Researcher: The target is methionyl-tRNA formyltransferase from Faecalibacterium sp. CAG:82-related_59_9.

Target sequence: MLDKAMAEFKLSESAAHIHNWVRGMNPWPGAWFMTAGGKKIKVMECRVAPSHGEAPGTVLATKPLTVACGEGAVQLLHVVPEGKKPMDGTSFAAGLRLKTGDSL

Starting nanobody, numbered sequentially: QVQLQESGGGLVQPGGSLRLSCAASGSNFSRLAMGWYRQAPGKQREQVATIFAGGITFYADSVKGRFTISRDNAKNTVYLQMNSLKPEDTAVYYCNAAGLLDEDEEYESWGQGTQVTVSS

Co-folded model of the target and the binder:
């Protein structure tokens, strides 16, 4: 059995690496990360965006959901939270009531 | 469902090389993650190498630098080039394919295995 743990990434990695990883793990098994709250979030689509040195995981915007990385930021455009159907990142952020400055 | 057929196993001396092949049929090969696993007598089956649809590769620490996984999407075939073989590489090697049915349903398929024996 292929271990889907291999597709995990950390928000402490660079946005460029995360972007390439997400593309490389599609369509299966799908790249995923663990939120601070212990939830697995599969990322189906993301975009590189700038950051200003915020701690990795810091929410920079919610429309679209933008999160700081170790270098740069990623916009999480399309995600699949564990046990849920695919949704856009904005809807995901709304469901978690995320605000700018929160830690994802 | 995909059907997998391994070939290329055999007896080889330490330090030698073998190339394993796994032909896939009845599938959309280019969208599958393909891998090689091995099982030695009395041991659990372990991952050896994986190549994902996007081309990213993974290797077990015990084989890094010696084994190379590759795929040829035009021939629906995955390969494992095994160099600098050691007696501890002796095992039955299995091809594995994993992916999605209709975006939501995961499936996995295994070949029947090919024996690799590294001995003097």
């Amino acid at each position: 059995m292929l271990d889907k743990a291999m597709a995990e990434f950390k928000l402490s990695e660079s946005a460029a690496h995360i972007h390439n990883w997400v593309r490389g793990m599609n369509p299966w098994p799908g790249a995923w990360f663990m939120t601070a709250g212990g939830k697995k979030i599969k990322v189906m689509e993301c975009r590189v965006a700038p950051s200003h040195g915020e701690a990795p995981g810091t929410v920079l915007a919610t429309k679209p959901l933008t999160v700081a990385c170790g270098e740069g930021a990623v916009q999480l455009l399309h995600v699949v939270p564990e046990g849920k159907k695919p949704m856009d990142g904005t809807s995901f952020a709304a469901g978690l009531r995320l605000k700018t400055g929160d830690s994802l | 469902q995909v059907q997998l057929q391994e070939s290329g196993g055999g007896l080889v001396q330490p330090g030698g090389s073998l190339r394993l092949s796994c032909a896939a049929s009845g599938s959309n090969f280019s969208r599958l993650a393909m891998g090689w696993y091995r099982q030695a007598p009395g041991k659990q089956r372990e991952q050896v190498a994986t190549i994902f649809a996007g081309g990213i590769t993974f290797y077990a620490d015990s084989v890094k630098g010696r084994f190379t996984i590759s795929r040829d999407n035009a021939k629906n075939t995955v390969y494992l080039q095994m160099n600098s073989l050691k007696p501890e590489d002796t095992a039955v090697y299995y091809c594995n394919a994993a992916g999605l049915l209709d975006e939501d349903e995961e499936y996995e398929s295994w070949g029947q295995g090919t024996q690799v024996t590294v001995s003097s």

Modeller: All structures and binding changes here are computed predictions, not measurements.

Researcher: The first trial is Phe52Gln, in the binder's CDR2. Phe52 packs against the target's Leu2, Met6, Met25 and Pro29. What happens?

Modeller: Predicted binding is reduced, and no reliable pose emerges. A polar amide is probably a poor substitute for an aromatic ring in this hydrophobic patch.

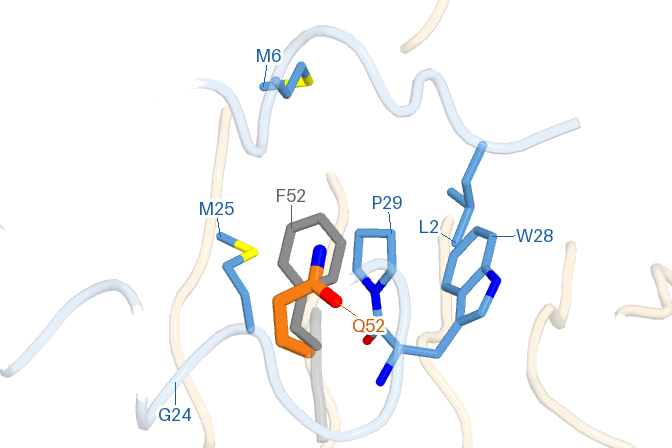
Phe52Gln near target Met6, Met25 and Pro29, with the old side chain gray, the new one orange and target residues blue. Each close-up shows one of several predicted models, with close polar atoms joined by dashes; the text goes by what most predictions agree on, which may be fewer bonds.

Researcher: What about Ala53Arg + Leu100Arg? Ala53 grazes the target's Asn26 and Pro27, while Leu100, in CDR3, rests on its Trp28.

Modeller: The pair is predicted to impair binding. The pose is uncertain, so contacts cannot explain why.

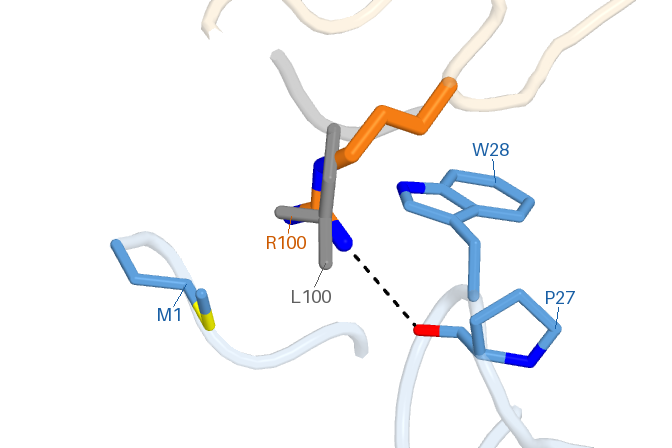
Leu100Arg beside target Pro27 and Trp28.

Researcher: Next is Arg31His + Phe52Lys + Phe58Tyr + Asn96Thr. Besides Phe52's patch, Arg31 in CDR1 touches target Pro27 and Phe58 touches target Met6. Asn96 has no stable contact.

Modeller: Predicted affinity is lower, with no dependable pose. Placing lysine's charge among hydrophobic residues is a plausible cause, though that edit isn't isolated.

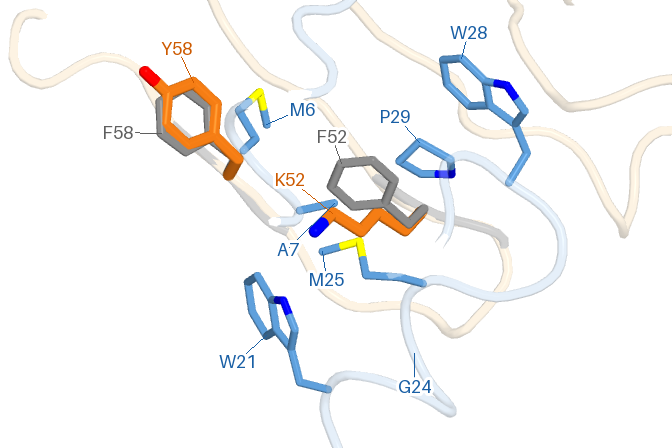
Phe52Lys + Phe58Tyr near target Met6, Trp21 and Met25, overlaid on the earlier pose.

Researcher: And Ala33Ile + Phe52Trp + Ala98Tyr + Glu106Phe? Both alanines lie against target Trp28. Glu106 packs on it too, hydrogen-bonds to it and forms a salt bridge with target Lys4.

Modeller: This is predicted to be damaging, and the binder's placement is unresolved. The larger side chains may crowd the site, and phenylalanine cannot replace glutamate's polar bonds.

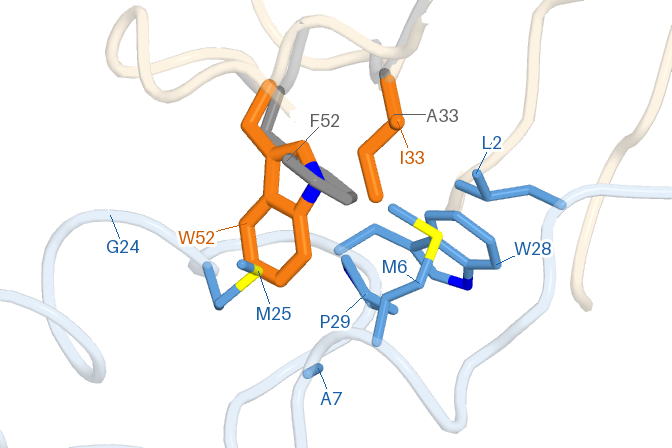
Phe52Trp + Ala33Ile around target Met25, Trp28 and Pro29, overlaid on the earlier pose.

Researcher: How does Gly54Tyr + Leu100Arg fare? Gly54 only brushes the target's Gly24 and Asn26, and Leu100 contacts its Trp28.

Modeller: Predicted affinity decreases. Without a trustworthy pose, the cause stays open.

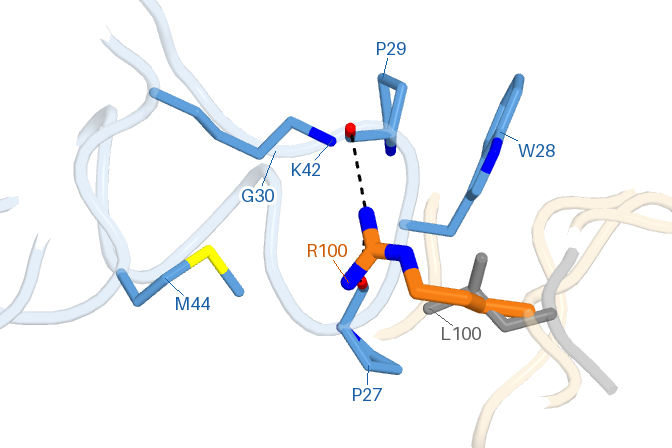
Leu100Arg with target Pro27, Trp28 and Lys42.

Researcher: Now Thr50Lys + Phe52Met + Ile56Leu + Asn96Asp. Thr50 touches target Leu2, as Phe52 does, and Ile56 covers target Trp21, Gly24 and Met25. Asn96 has no steady partner.

Modeller: Predicted binding is reduced, again without a settled pose. Losing the ring or adding charge beside the hydrophobic patch could each contribute. The starting design remains the incumbent.

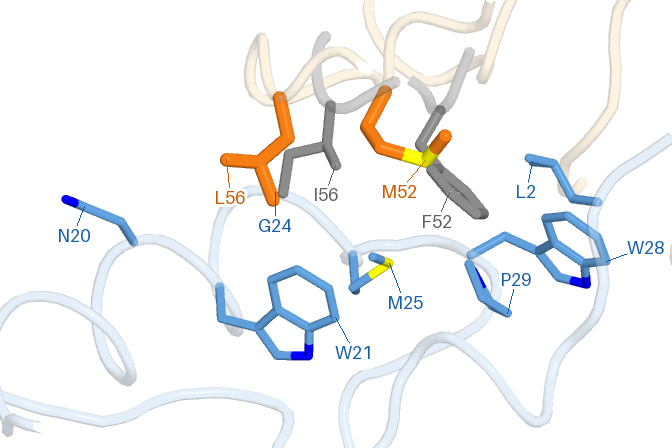
Phe52Met + Ile56Leu near target Trp21, Gly24 and Met25.

Researcher: What of Ala53Arg + Gly54Tyr + Phe58Lys + Leu100Arg? Ala53 and Gly54 skim the target's Gly24 to Pro27 stretch, Phe58 meets its Met6, and Leu100 its Trp28.

Modeller: Predicted binding is improved, making this the incumbent. Arg53 hydrogen-bonds to the target's Asn26 backbone and packs on its Pro27. Tyr54 lies against target Arg23, Lys58 against target Trp21, and Arg100 bonds to the target's Pro27 backbone. The binder's Thr50 shifts from target Leu2 to Met6, and its Arg31 loosens from target Pro27.

Longer side chains at 53 and 54 seem to reach surface the small ones missed. Yet both lost when separately paired with Leu100Arg, so the gain may need Lys58 or the whole combination.

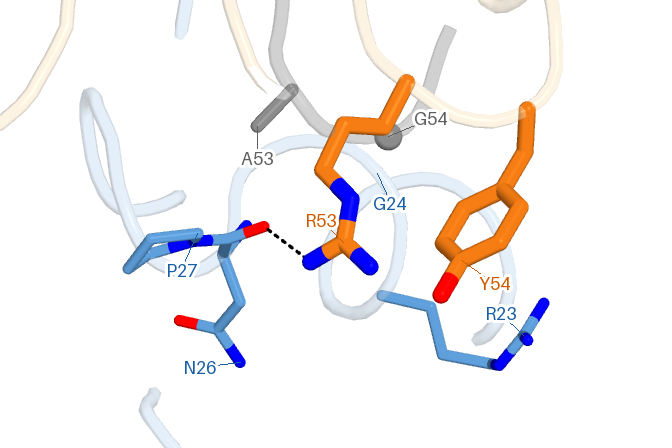
Ala53Arg + Gly54Tyr against target Arg23, Asn26 and Pro27.

Researcher: From there, consider Arg31Lys + Phe52Asn + Tyr54Phe + Glu105Ile. Phe52 now sits on target Met6, Met25 and Pro29, and Tyr54 on target Arg23. Arg31 grazes target Pro27, and Glu105 makes no lasting contact.

Modeller: Predicted affinity is much lower, and no pose is convincing. I suspect the small, polar Asn52, given the glutamine result, but the other edits may contribute.

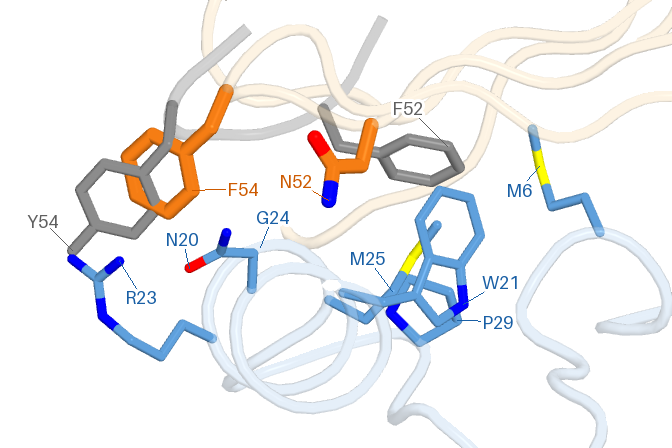
Phe52Asn + Tyr54Phe near target Met6, Arg23 and Met25.

Researcher: And Ala33Val + Tyr107Phe? Ala33 packs on target Trp28, while Tyr107 in CDR3 hardly reaches target Leu2.

Modeller: The pair is predicted to be advantageous and is carried forward. Val33 stays on target Trp28, and Phe107 has no steady contact. The binder's Arg53 gains packing and a backbone-to-backbone hydrogen bond with target Gly24, and framework Gln47 meets target Met6, although Arg100 loses its backbone bond. Valine may fill the space beside the tryptophan better, but neither edit appears alone.

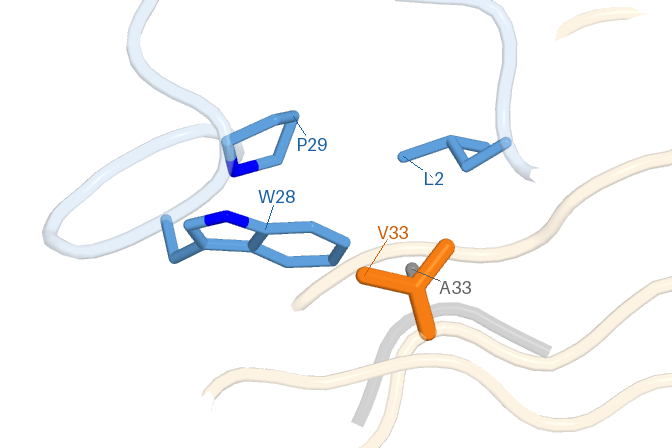
Ala33Val beside target Trp28 and Pro29.

Researcher: Next comes Phe52Tyr + Glu106Asp. Phe52 occupies the target's methionine patch, and Glu106 links its Lys4 and Trp28.

Modeller: Predicted affinity decreases sharply, with no credible pose. Both edits look conservative, but the hydroxyl may be hard to bury, and aspartate has less reach.

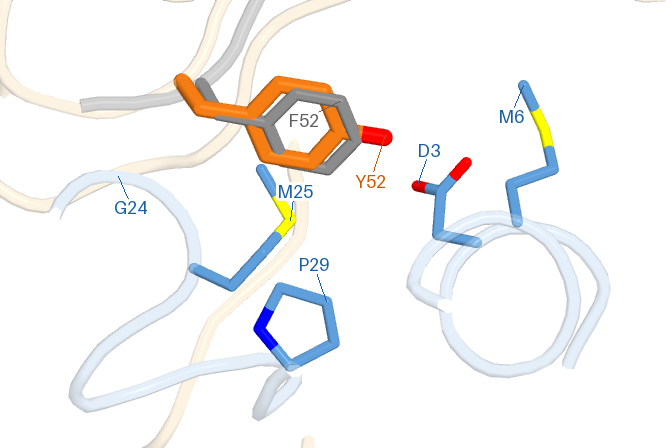
Phe52Tyr near target Met6, Met25 and Pro29.

Researcher: What about Phe52Trp + Arg53Gln + Tyr54Leu + Thr57Arg? Phe52 fills that same patch, Arg53 holds target Gly24, Asn26 and Pro27, Tyr54 rests on target Arg23, and Thr57 brushes target Trp21.

Modeller: These are predicted to impair binding severely. Trp52 keeps the patch and adds target Trp21. Gln53 trades arginine's contacts for a bond to the target's Trp28 backbone, Leu54 scarcely touches target Arg23, and Arg57 finds no partner. The weakened hold at 53 and 54 may outweigh the extra packing.

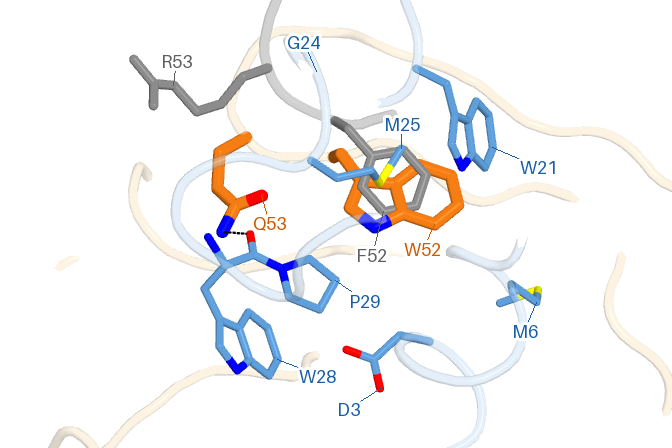
Phe52Trp + Arg53Gln among target Met6, Trp21, Met25 and Trp28.

Researcher: Then Lys58Tyr + Glu106Asp? Lys58 now packs on target Met6 and Trp21, and Glu106 engages target Lys4 and Trp28.

Modeller: Predicted affinity is lower. Asp106 preserves glutamate's contacts, but Tyr58 loses target Trp21. The binder's Arg53 and Ile56 loosen around target Gly24, and its Arg100 approaches the like-charged target Lys42. The retained salt bridge points toward position 58 as the cause, without proving it.

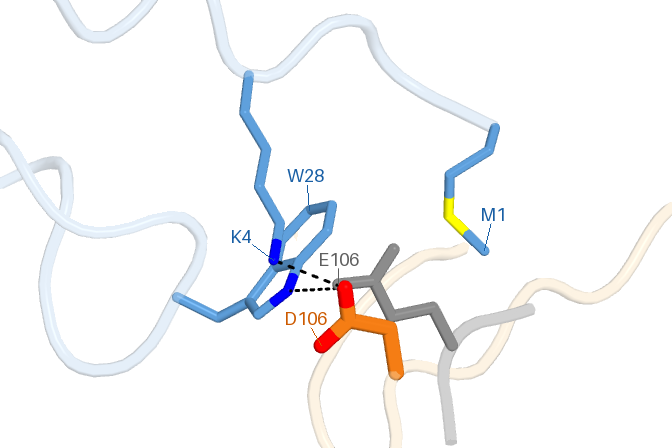
Glu106Asp with target Lys4 and Trp28.

Researcher: How about Arg53Pro + Tyr54Arg? Arg53 bonds to the target's backbone at Gly24 and Asn26, and Tyr54 lies on its Arg23.

Modeller: Predicted binding is greatly reduced, and the pose is unreliable. Proline lacks hydrogen-bond donors and constrains the loop, while Arg54 could repel the target's arginine.

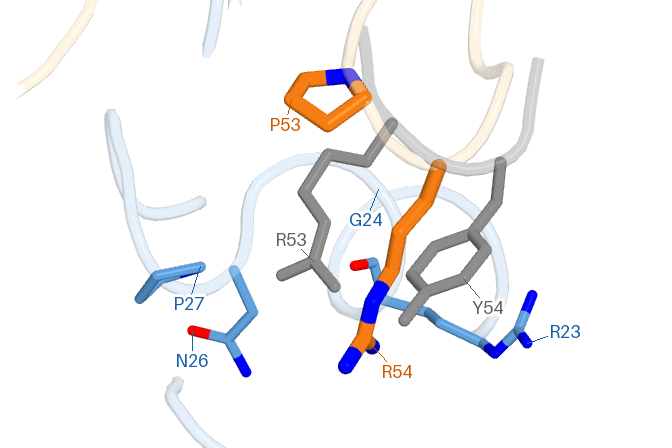
Tyr54Arg + Arg53Pro near target Arg23, Gly24 and Asn26, overlaid on the earlier pose.

Researcher: And Tyr54Gly + Ala98Pro? Tyr54 contacts target Arg23, and Ala98 target Trp28.

Modeller: The pair is predicted to be highly damaging, with no clear pose. Glycine removes the ring that met the arginine, and proline may distort the base of CDR3.

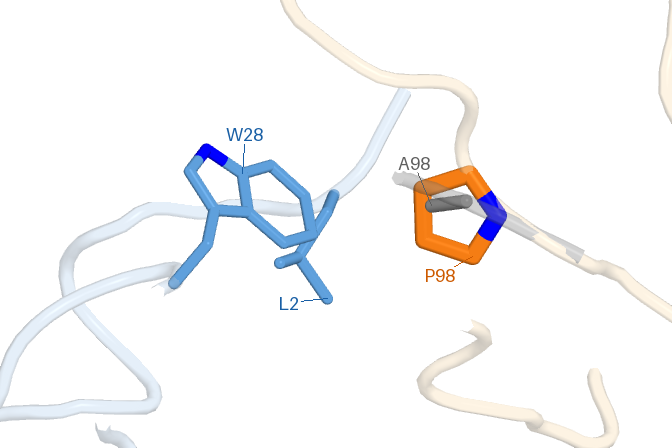
Ala98Pro near target Leu2 and Trp28, overlaid on the earlier pose.

Researcher: Now Thr57Trp + Glu108Tyr. Thr57 skims target Trp21. Glu108 packs on target Met1 and hydrogen-bonds to the backbone of Met1 and Leu2.

Modeller: Predicted affinity decreases. Trp57 still only grazes target Trp21, and the binder's Lys58 loses that contact. Tyr108 packs on target Met1 and Leu2 without the hydrogen bonds, suggesting that a carboxylate suits this chain end better.

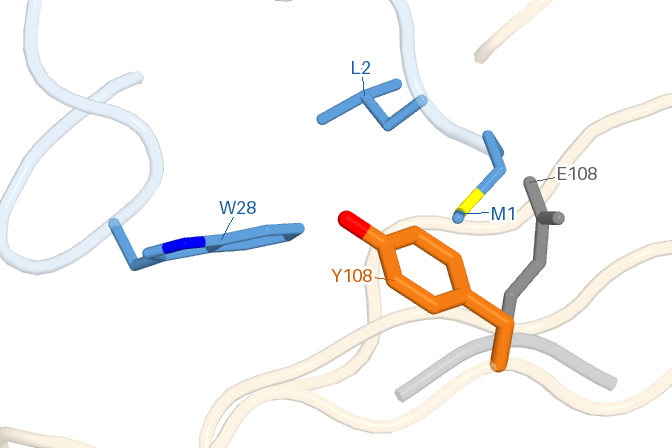
Glu108Tyr beside target Met1 and Leu2.

Researcher: What does Ile56Val do? Ile56 currently touches the target's Asn20, Trp21 and Gly24.

Modeller: It is predicted to improve binding and joins the incumbent. Val56 keeps target Trp21 and Gly24 but gives up Asn20. The contacts don't explain the gain, though a shorter side chain might seat more easily against the helix.

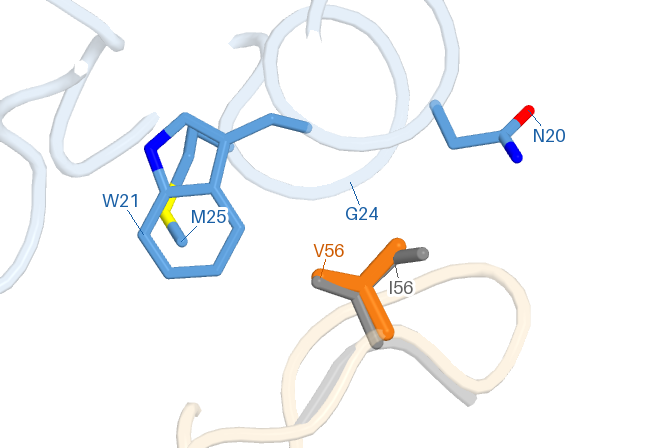
Ile56Val against target Asn20, Trp21 and Gly24.

Researcher: And Tyr54Phe + Gly55Asp + Val56Ile + Arg100Gly? Tyr54 meets target Arg23, Val56 target Trp21 and Gly24, and Arg100 target Trp28. Gly55 has no regular contact.

Modeller: Predicted affinity is far lower. Phe54 keeps target Arg23, and Asp55 gains no partner. Ile56 retains only target Trp21, which the binder's Lys58 loses, and Gly100 hardly touches target Trp28. Thinner packing on both tryptophans probably contributes.

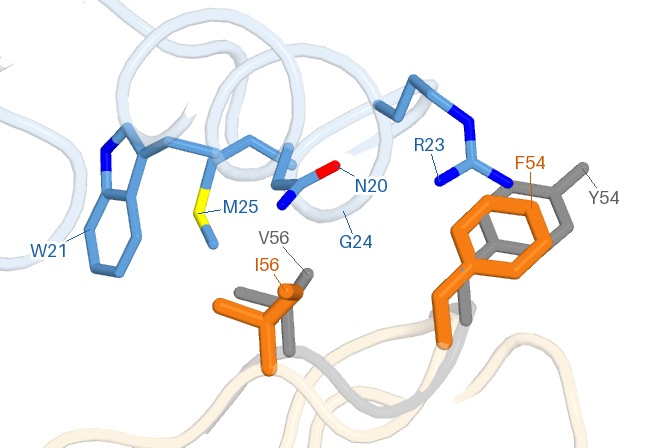
Val56Ile + Tyr54Phe near target Trp21, Arg23 and Gly24.

Researcher: Which design is best overall?

Modeller: The incumbent carrying Ala33Val + Ala53Arg + Gly54Tyr + Ile56Val + Phe58Lys + Leu100Arg + Tyr107Phe. Its predicted binding is much improved over the start, and its modelled interface is confident.

Final sequence: QVQLQESGGGLVQPGGSLRLSCAASGSNFSRLVMGWYRQAPGKQREQVATIFRYGVTKYADSVKGRFTISRDNAKNTVYLQMNSLKPEDTAVYYCNAAGRLDEDEEFESWGQGTQVTVSS

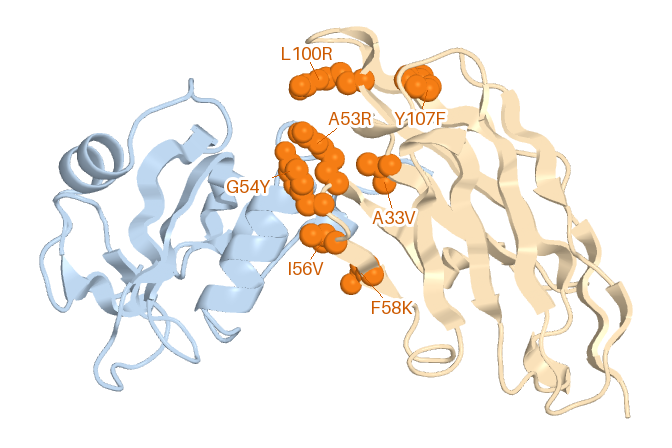
The final complex, with the target pale blue, the binder pale orange and side chains that differ from the start as orange spheres.

Researcher: So what does this target want from a binder?

Modeller: The predictions favor Phe52 on the target's Met6, Met25 and Pro29, with Gln47 and Thr50 also touching that methionine at 6. Every variant replacing Phe52 loses, although only glutamine appears alone. Around target Trp28, they favor compact Val33 and Ala98 plus the long side chain of Arg100.

Along the target's Trp21 to Pro27 stretch, they favor Arg53 for backbone hydrogen bonds, an aromatic Tyr54 against target Arg23, and a short, branched Val56 with Lys58 on target Trp21. Acidic Glu106 and Glu108 suit the target's Lys4 and N-terminal backbone.

They disfavor polar or charged residues at 52 and, less certainly because those edits come in groups, prolines at 53 or 98, small side chains at 54 or 100, and aromatic replacements for those glutamates.